# Nanobody swaps against a Brevibacterium acetyltransferase

The nanobody covers a mixed surface on [ribosomal protein bS18]-alanine N-acetyltransferase from Brevibacterium: a stretch of helix, several strands bearing charged and hydrophobic side chains, and two loops.

Target sequence: MTVTLSPLQWWDIPTAAAMDREIFGPDAWSEDFFWTQAASPTVFLIAAHTQQGLAGFAGLSISGKEAEILTIATHPNIRGRGAGRLLLESLLDTARTRGVEAVYLDVRSDNTAALGLYEAFGFTVLHTRPGYYTGADALVMRASLLGL

Starting nanobody (VHH): QVQLVESGGGLVQAGGSLRLSCAASGFTFSDAHMAWFRRAPGKEREFVAAIRWLLGATYYADSVKGRFTISRDHAKNTVSLQMNSLRPEDTAVYYCAASTKANIEPLIRGEDAYWGQGTRVTVSA

Folding the sequences together gives this model.
């Protein structure tokens, strides 16, 4: 099974929104919000595809020398096949190429798989935000891109 | 106790400018998305502008793009709305709103928010 990365295209938006709702429930972006993000000159949306179609997506917002990972989602059916890692690598490469020096994200405190992934890429916890997600706190994490 | 206090409203001629400000107490603005809404006489409250908590990505209603600018000052714990090229249809009570939820979209829809009391802006012809 090959995972291919490319910019998220407008024709992927309905499928991405449905996947986002399945994964994140109340915290998901609406289809309209995907369009809003796709229209932003400072937001970079990446899609992951397999032979079966859209398998995941991710978004990065850049502000000067800093960036924020807005979302990373992978279809549950491809869990353990490295799609999340590939998406994260692509976002960090995009950030580095554009001169970003630090990247931030929020992650559910109970998402141990995502925490492990982010820690492997040099993210460390800055603080906790109580109740940021439905039913969970968020950990705010940061990674430096300097010296890479 | 969360409290949002708007200021800077007043009477201004069409084509003029005003700057609204919103001061927060009871929580740190760095932990909240912030937004401005307005309610014109006889109309429902509508979204004006929003700004993300961390790096300040901004969102605007189409009716105000290019004329209004939302900004925040972390040191003063305030959010502002610079309103330029004002029109009579901008006449409204302007409300500051805040949300500590991850997704800013509910705040943009006016949901799950803390609200200020509002400040009146009147734009005369």

No experiments stand behind these structures or binding outcomes; all are computed predictions. Numbering is sequential along each chain and follows no antibody scheme. Every swap is in the binder and is made on the working design, the best so far.

## Candidate 1

Binding after Leu55Arg and Glu105Val is predicted to be worse than that of the starting design. In CDR2, Leu55 rests against target Glu66, Ala67 and Glu68; in CDR3, Glu105 hydrogen-bonds to target Ser30. Valine cannot supply those side-chain bonds, a possible cost, although the candidate has no reliable pose.

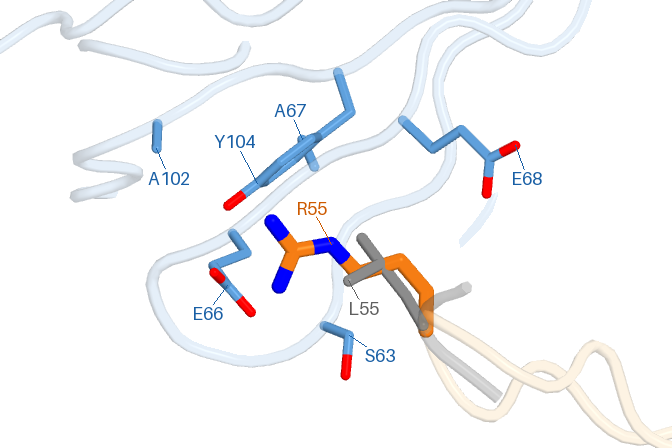
Leu55Arg is overlaid on the earlier pose, with the old side chain gray, the new one orange, and target residues including Glu66 and Glu68 blue. Only one of the repeated predictions is pictured each time, with dashes for its possible hydrogen bonds; a bond that most other predictions lack is treated as absent in the text.

## Candidate 2

When Leu54Asp and Ile108Met are introduced, the predicted complex is weaker. Beforehand, binder Leu54 lies against target Tyr104, and binder Ile108 grazes target Phe33. The new contacts are uncertain, but aspartate plausibly suits an aromatic neighbour less well than leucine does.

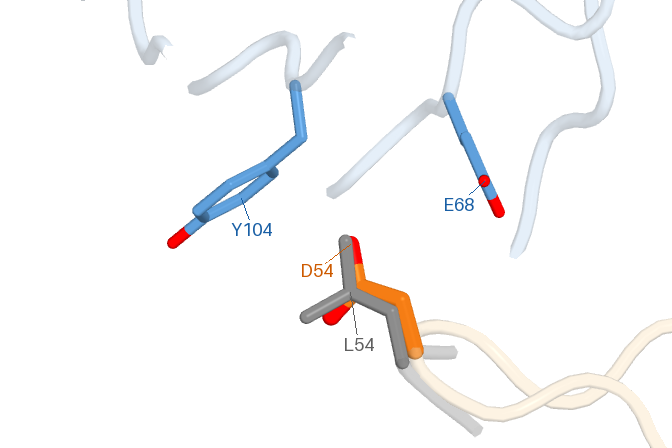
Leu54Asp is shown with target Glu68 and Tyr104.

## Candidate 3

The Asp31Ser and Glu105Tyr variant is one to drop, with far worse predicted binding. Asp31, in CDR1, only brushes target His127 and Arg129 in the working design. A bulky tyrosine may fail to reproduce glutamate's bonds to target Ser30, though no dependable pose confirms this.

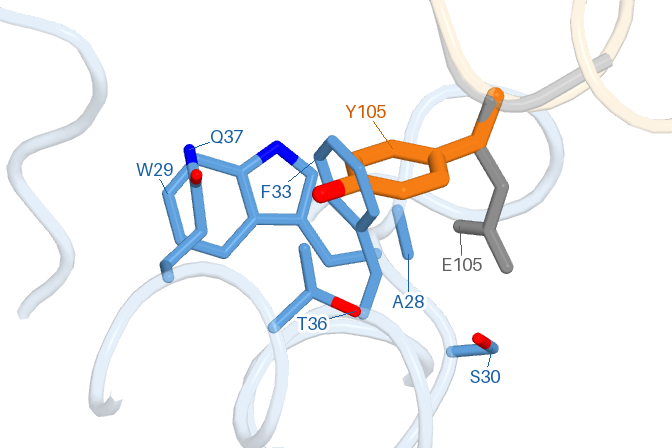
Glu105Tyr is overlaid on the earlier pose beside target Ser30 and Phe33.

## Candidate 4

With Thr100Ser and Ala102Tyr installed, the nanobody is expected to be an inferior binder. In CDR3, Thr100 skims target Tyr132, while Ala102 nestles against target Tyr132 and Tyr133 and shares a backbone hydrogen bond with the former. The candidate cannot be placed confidently, but a large ring could prevent that close approach.

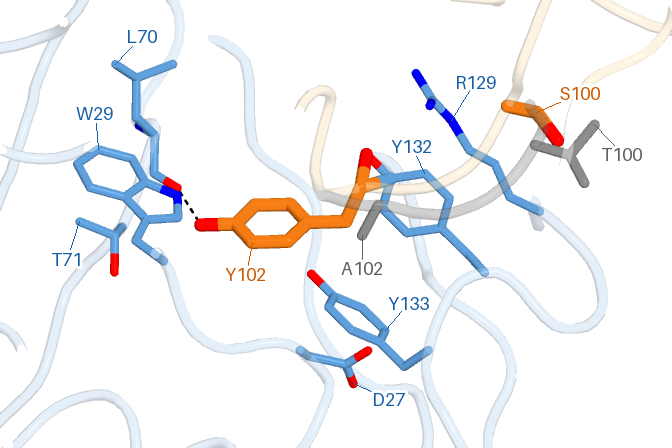
Ala102Tyr and Thr100Ser appear with target Tyr132 and Tyr133.

## Candidate 5

Predicted binding after Leu55Val and Lys101Arg is better than that of the working design, and both swaps carry forward. Valine keeps leucine's contacts along target Glu66 to Glu68 and adds target Tyr104. Arg101, like the lysine, makes only glancing contact. Elsewhere, binder His33 gains a hydrogen bond to target Tyr132, while binder Trp53 loses its hold on target Arg129, Tyr132 and Val140. The compact valine may fit the strand better, but neither swap is tested alone.

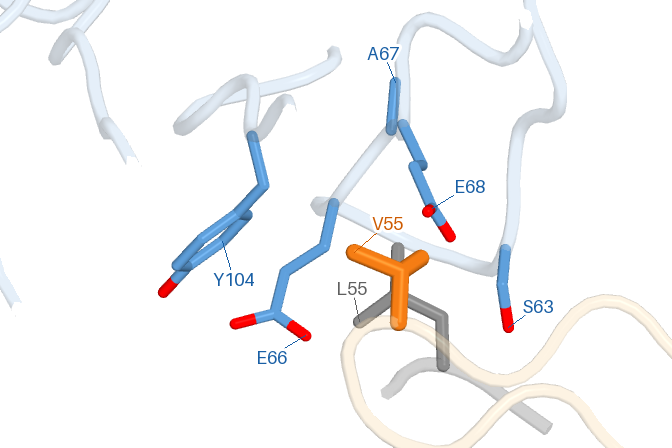
Leu55Val is shown with target Glu66, Ala67, Glu68 and Tyr104.

## Candidate 6

When Arg52Lys and Ala102Tyr are introduced, the modelled complex is far weaker. Binder Arg52 forms a salt bridge with target Glu68 and leans on target Leu70. Lysine keeps the charge with less reach, and tyrosine may again crowd the target's Tyr132 loop. Without a trustworthy pose, either explanation is conjecture.

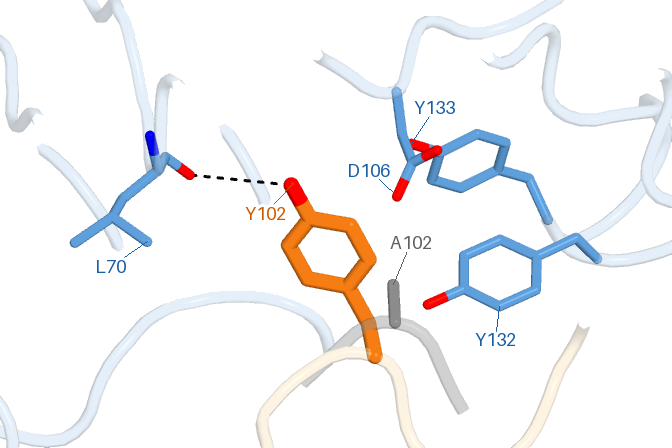
Ala102Tyr appears with target Leu70, Tyr132 and Tyr133.

## Candidate 7

The Leu54Phe and Glu111Asn variant is dropped, as it is predicted to bind far worse. Binder Leu54 sits against target Tyr104 and Val140, whereas Glu111 in CDR3 has no lasting target contact. Phenylalanine may be the wrong shape for this patch, but the new arrangement is unresolved.

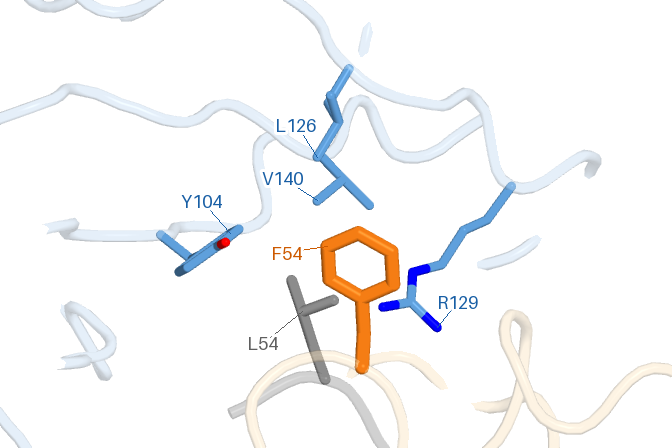
Leu54Phe is shown with target Tyr104, Arg129 and Val140.

## Candidate 8

With Ala57Thr and Arg101Lys installed, the nanobody is predicted to be a superior binder and becomes the working design. Where alanine scarcely reaches target Ser61, threonine packs against it and adds a hydrogen bond, as its methyl and hydroxyl groups allow. The restored Lys101 replaces arginine's light contacts with a hydrogen bond to the backbone of target Gly131. Either gain could contribute.

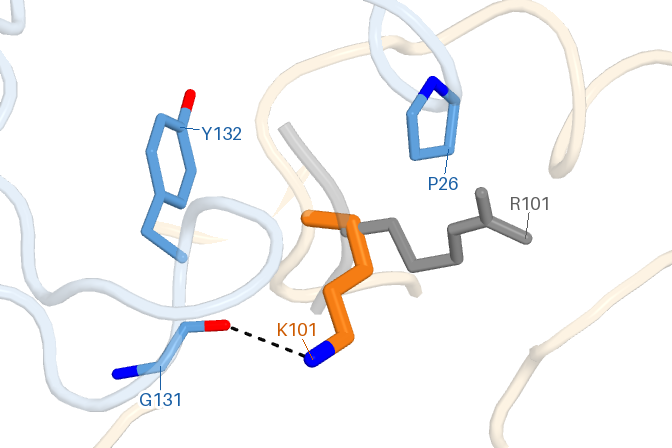
Arg101Lys appears with target Pro26, Gly131 and Tyr132.

## Candidate 9

Computed binding after Leu54Asn and Ala102Ile is far worse than that of the working design. Asparagine puts a polar group where leucine meets target Tyr104, and isoleucine adds branched bulk where alanine lies close to target Tyr132. Both could hurt, though no reliable pose emerges.

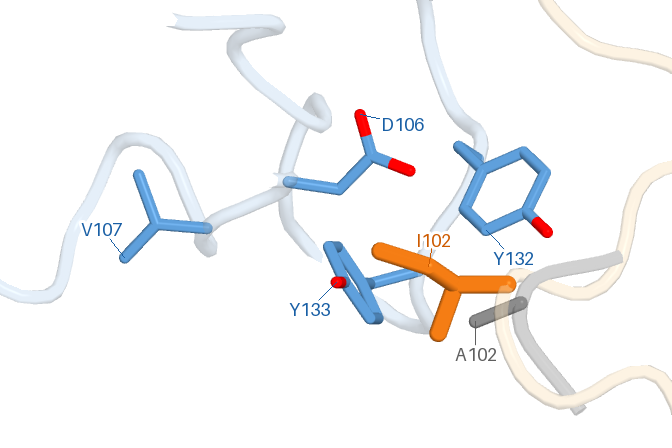
Ala102Ile is shown with target Asp106, Tyr132 and Tyr133.

## Candidate 10

When Asp31Gly and Val55Leu are introduced, the predicted complex is much weaker. By now binder Asp31 has a salt bridge to target Arg129 and a hydrogen bond to target His127, and glycine loses both. Leu55 keeps valine's packing partners and adds a backbone hydrogen bond to target Ser63. Binder His33 and Tyr59 also lose hydrogen bonds, and Thr57 loses packing. The missing aspartate is a plausible cause, but leucine may also shift CDR2.

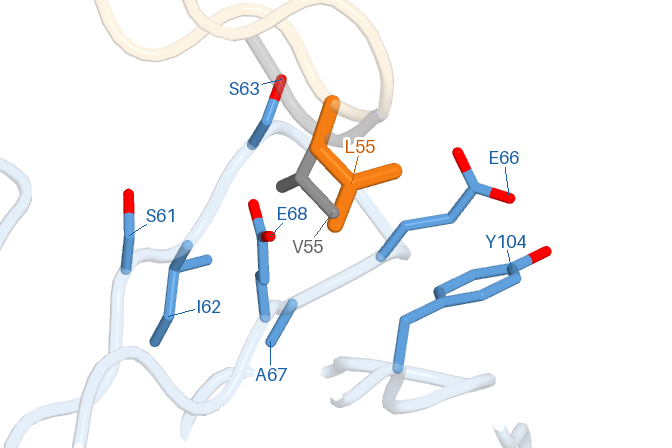
Val55Leu appears with target Ser63, Glu66, Glu68 and Tyr104.

## Candidate 11

The Tyr59Thr and Lys101Ile variant is a drop, with far poorer predicted binding. Binder Tyr59 spans Phe33, Thr36 and Gln37 on the target helix and hydrogen-bonds to Gln37. The new pose is uncertain, but threonine is probably too short to do the same, and isoleucine lacks lysine's amine for bonding to target Gly131.

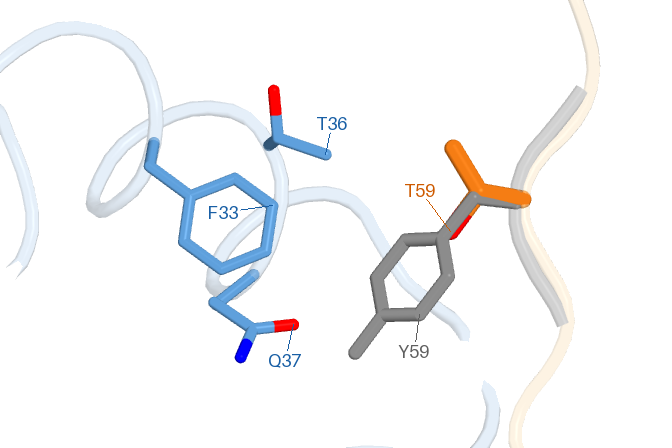
Tyr59Thr is overlaid on the earlier pose beside target Phe33, Thr36 and Gln37.

## Candidate 12

With Leu54Phe and Lys101Tyr installed, the nanobody is expected to be a greatly inferior binder. Phe54 keeps contact with target Tyr104 and adds target Val140, but Tyr101 gives up the bond to target Gly131. Binder His33 and Ala102 also lose their hydrogen bonds to target Tyr132. The extra packing apparently cannot offset a looser grip on this loop.

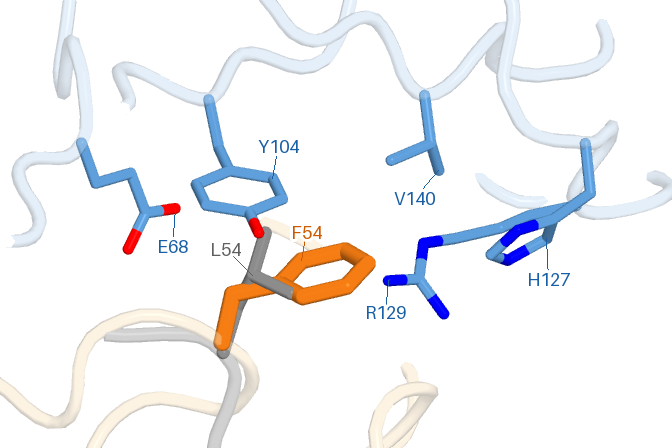
Leu54Phe is shown with target Tyr104, His127, Arg129 and Val140.

## Candidate 13

Binding after Ala32Trp and Val55Met is predicted to fall far below that of the working design. Trp32, like alanine, only grazes target Arg129. Met55 loses contact with target Ala67, and binder Lys101 loses its bond to target Gly131. Yet binder His33 and Trp53 gain contacts, so the interface does not readily explain so large a decline.

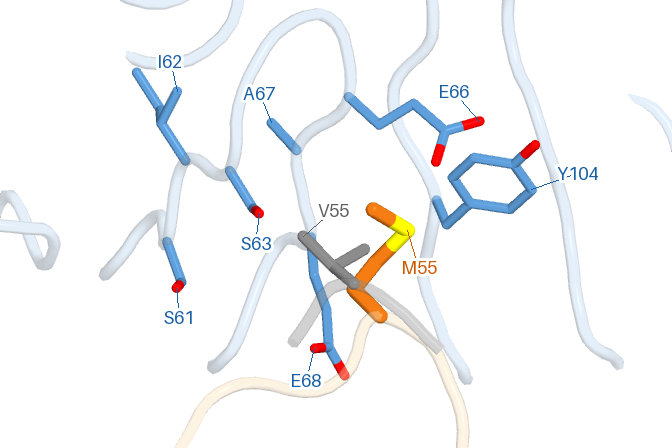
Val55Met appears with target Glu66, Ala67, Glu68 and Tyr104.

## Candidate 14

When Leu54Asp and Glu105Val are introduced, the computed complex is far weaker. No dependable pose results, but the swaps plausibly cost both leucine's hydrophobic contact with target Tyr104 and glutamate's hydrogen bonds to target Ser30.

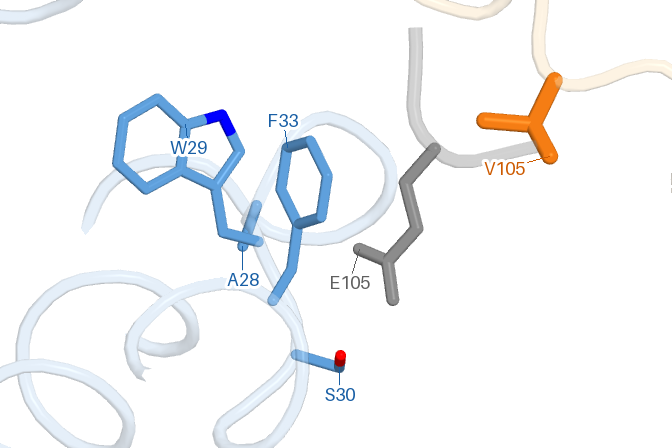
Glu105Val is overlaid on the earlier pose beside target Ser30 and Phe33.

## Candidate 15

The Ser30Met and Trp53Ser variant is a keeper: it is predicted to bind better and becomes the working design. Neither old residue holds a steady target contact at this stage, and both new ones hydrogen-bond to target Arg129. Binder Met30 does so through its backbone, leaving the role of its side chain unclear. The small Ser53 may let the arginine approach more easily, though the two effects cannot be separated.

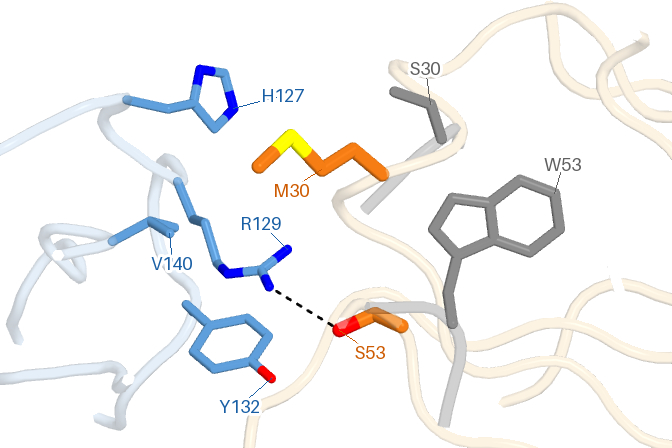
Ser30Met and Trp53Ser are shown with target His127, Arg129, Tyr132 and Val140.

## Candidate 16

With Thr57Ser and Glu105Ser installed, the nanobody is predicted to be a far inferior binder. Ser57 keeps the hydrogen bond to target Ser61 but loses threonine's packing. Ser105 still touches target Phe33 but no longer bonds to target Ser30. Polarity alone seems insufficient when the side chains shrink.

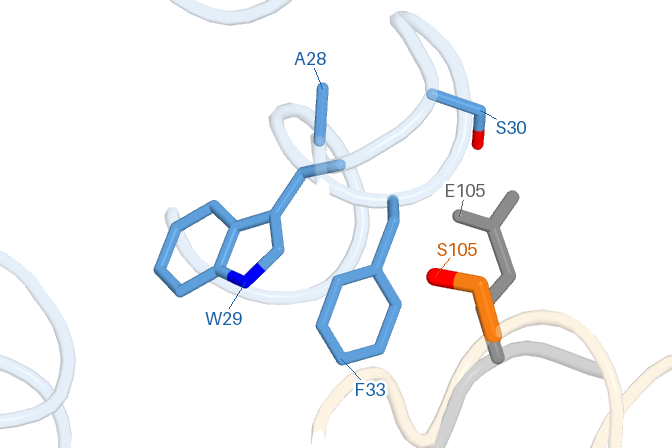
Glu105Ser appears with target Trp29, Ser30 and Phe33.

## Candidate 17

Modelled binding after Tyr59Leu and Lys101Ser is much worse than that of the working design. Leu59 retains target Phe33 but loses Thr36 and Gln37, and Ser101 makes no bond to target Gly131. Binder Leu54 picks up target Leu105, which appears too little to compensate.

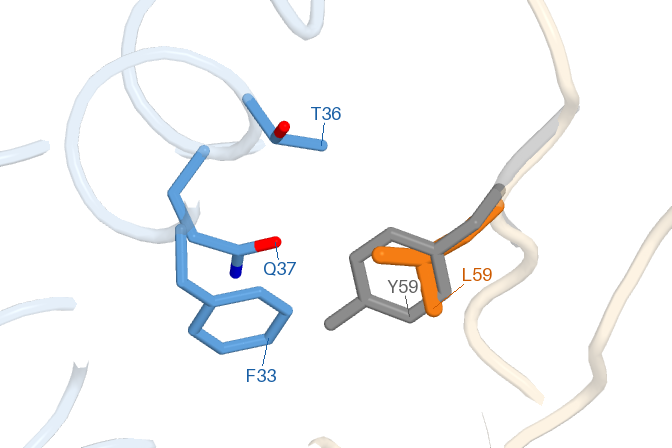
Tyr59Leu is shown with target Phe33, Thr36 and Gln37.

## Candidate 18

When Arg52Thr and Asn103Glu are introduced, the predicted complex is about as tight, and the working design stays. Thr52 trades the salt bridge with target Glu68 for a hydrogen bond and loses target Leu70. Glu103 exchanges a bond to the backbone of target Ala28 for one to target Trp29, plus packing against target Asp27. Binder Thr57 gains a bond to target Glu68, and binder Leu54 meets target Leu105. Gains and losses may simply cancel.

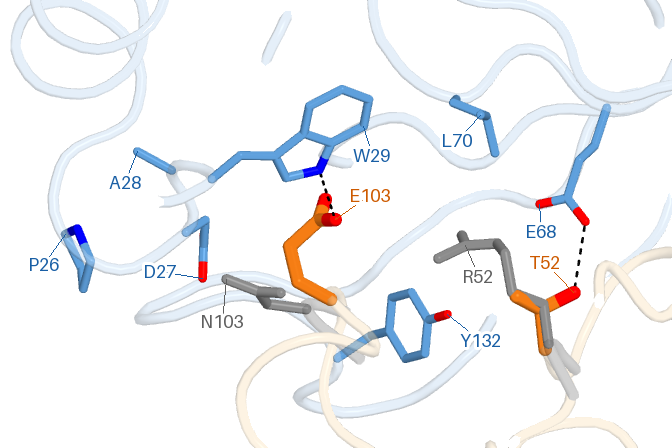
Asn103Glu and Arg52Thr appear with target Asp27, Trp29, Glu68 and Leu70.

## The final design

Candidate 15 is the best overall, differing from the start by Ser30Met, Trp53Ser, Leu55Val and Ala57Thr. Its predicted binding is far better than the starting design's, and its interface is modelled with moderate confidence.

Final sequence: QVQLVESGGGLVQAGGSLRLSCAASGFTFMDAHMAWFRRAPGKEREFVAAIRSLVGTTYYADSVKGRFTISRDHAKNTVSLQMNSLRPEDTAVYYCAASTKANIEPLIRGEDAYWGQGTRVTVSA

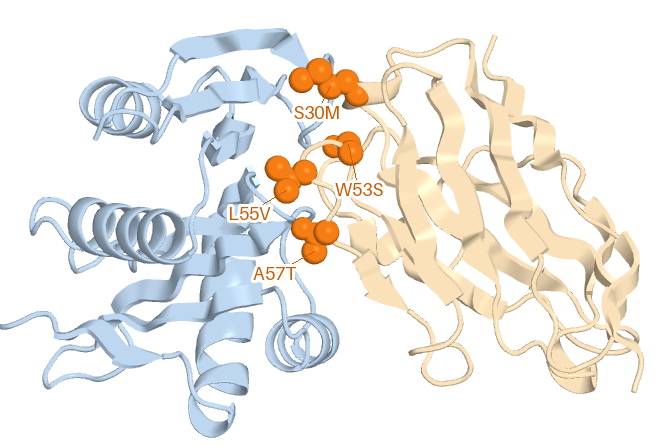
The final complex shows the target in pale blue, the binder in pale orange, and side chains that differ from the start as orange spheres.

## What this target wants from a binder

Along the target's strands, the predictions favor modest side chains in CDR2: leucine at 54, valine at 55, and threonine at 57 to both pack and hydrogen-bond. Around target Arg129, they favor an acidic binder Asp31 and a small, polar Ser53, accompanied by Met30.

At the target's Gly131 to Tyr133 loop, the favored binder offers hydrogen bonds from His33, Lys101 and the backbone of a small Ala102. Binder Tyr59 covers the target helix with a large polar ring, Ile104 and Ile108 give target Phe33 hydrophobic partners, and binder Glu105 reaches target Ser30. Binder positions 52 and 103 tolerate at least one other polar pairing.

Because all swaps come in pairs, these preferences are inferences. The predictions argue against bulk at binder position 102, polar or aromatic replacements at 54, longer side chains at 55, and giving up Tyr59 or Glu105.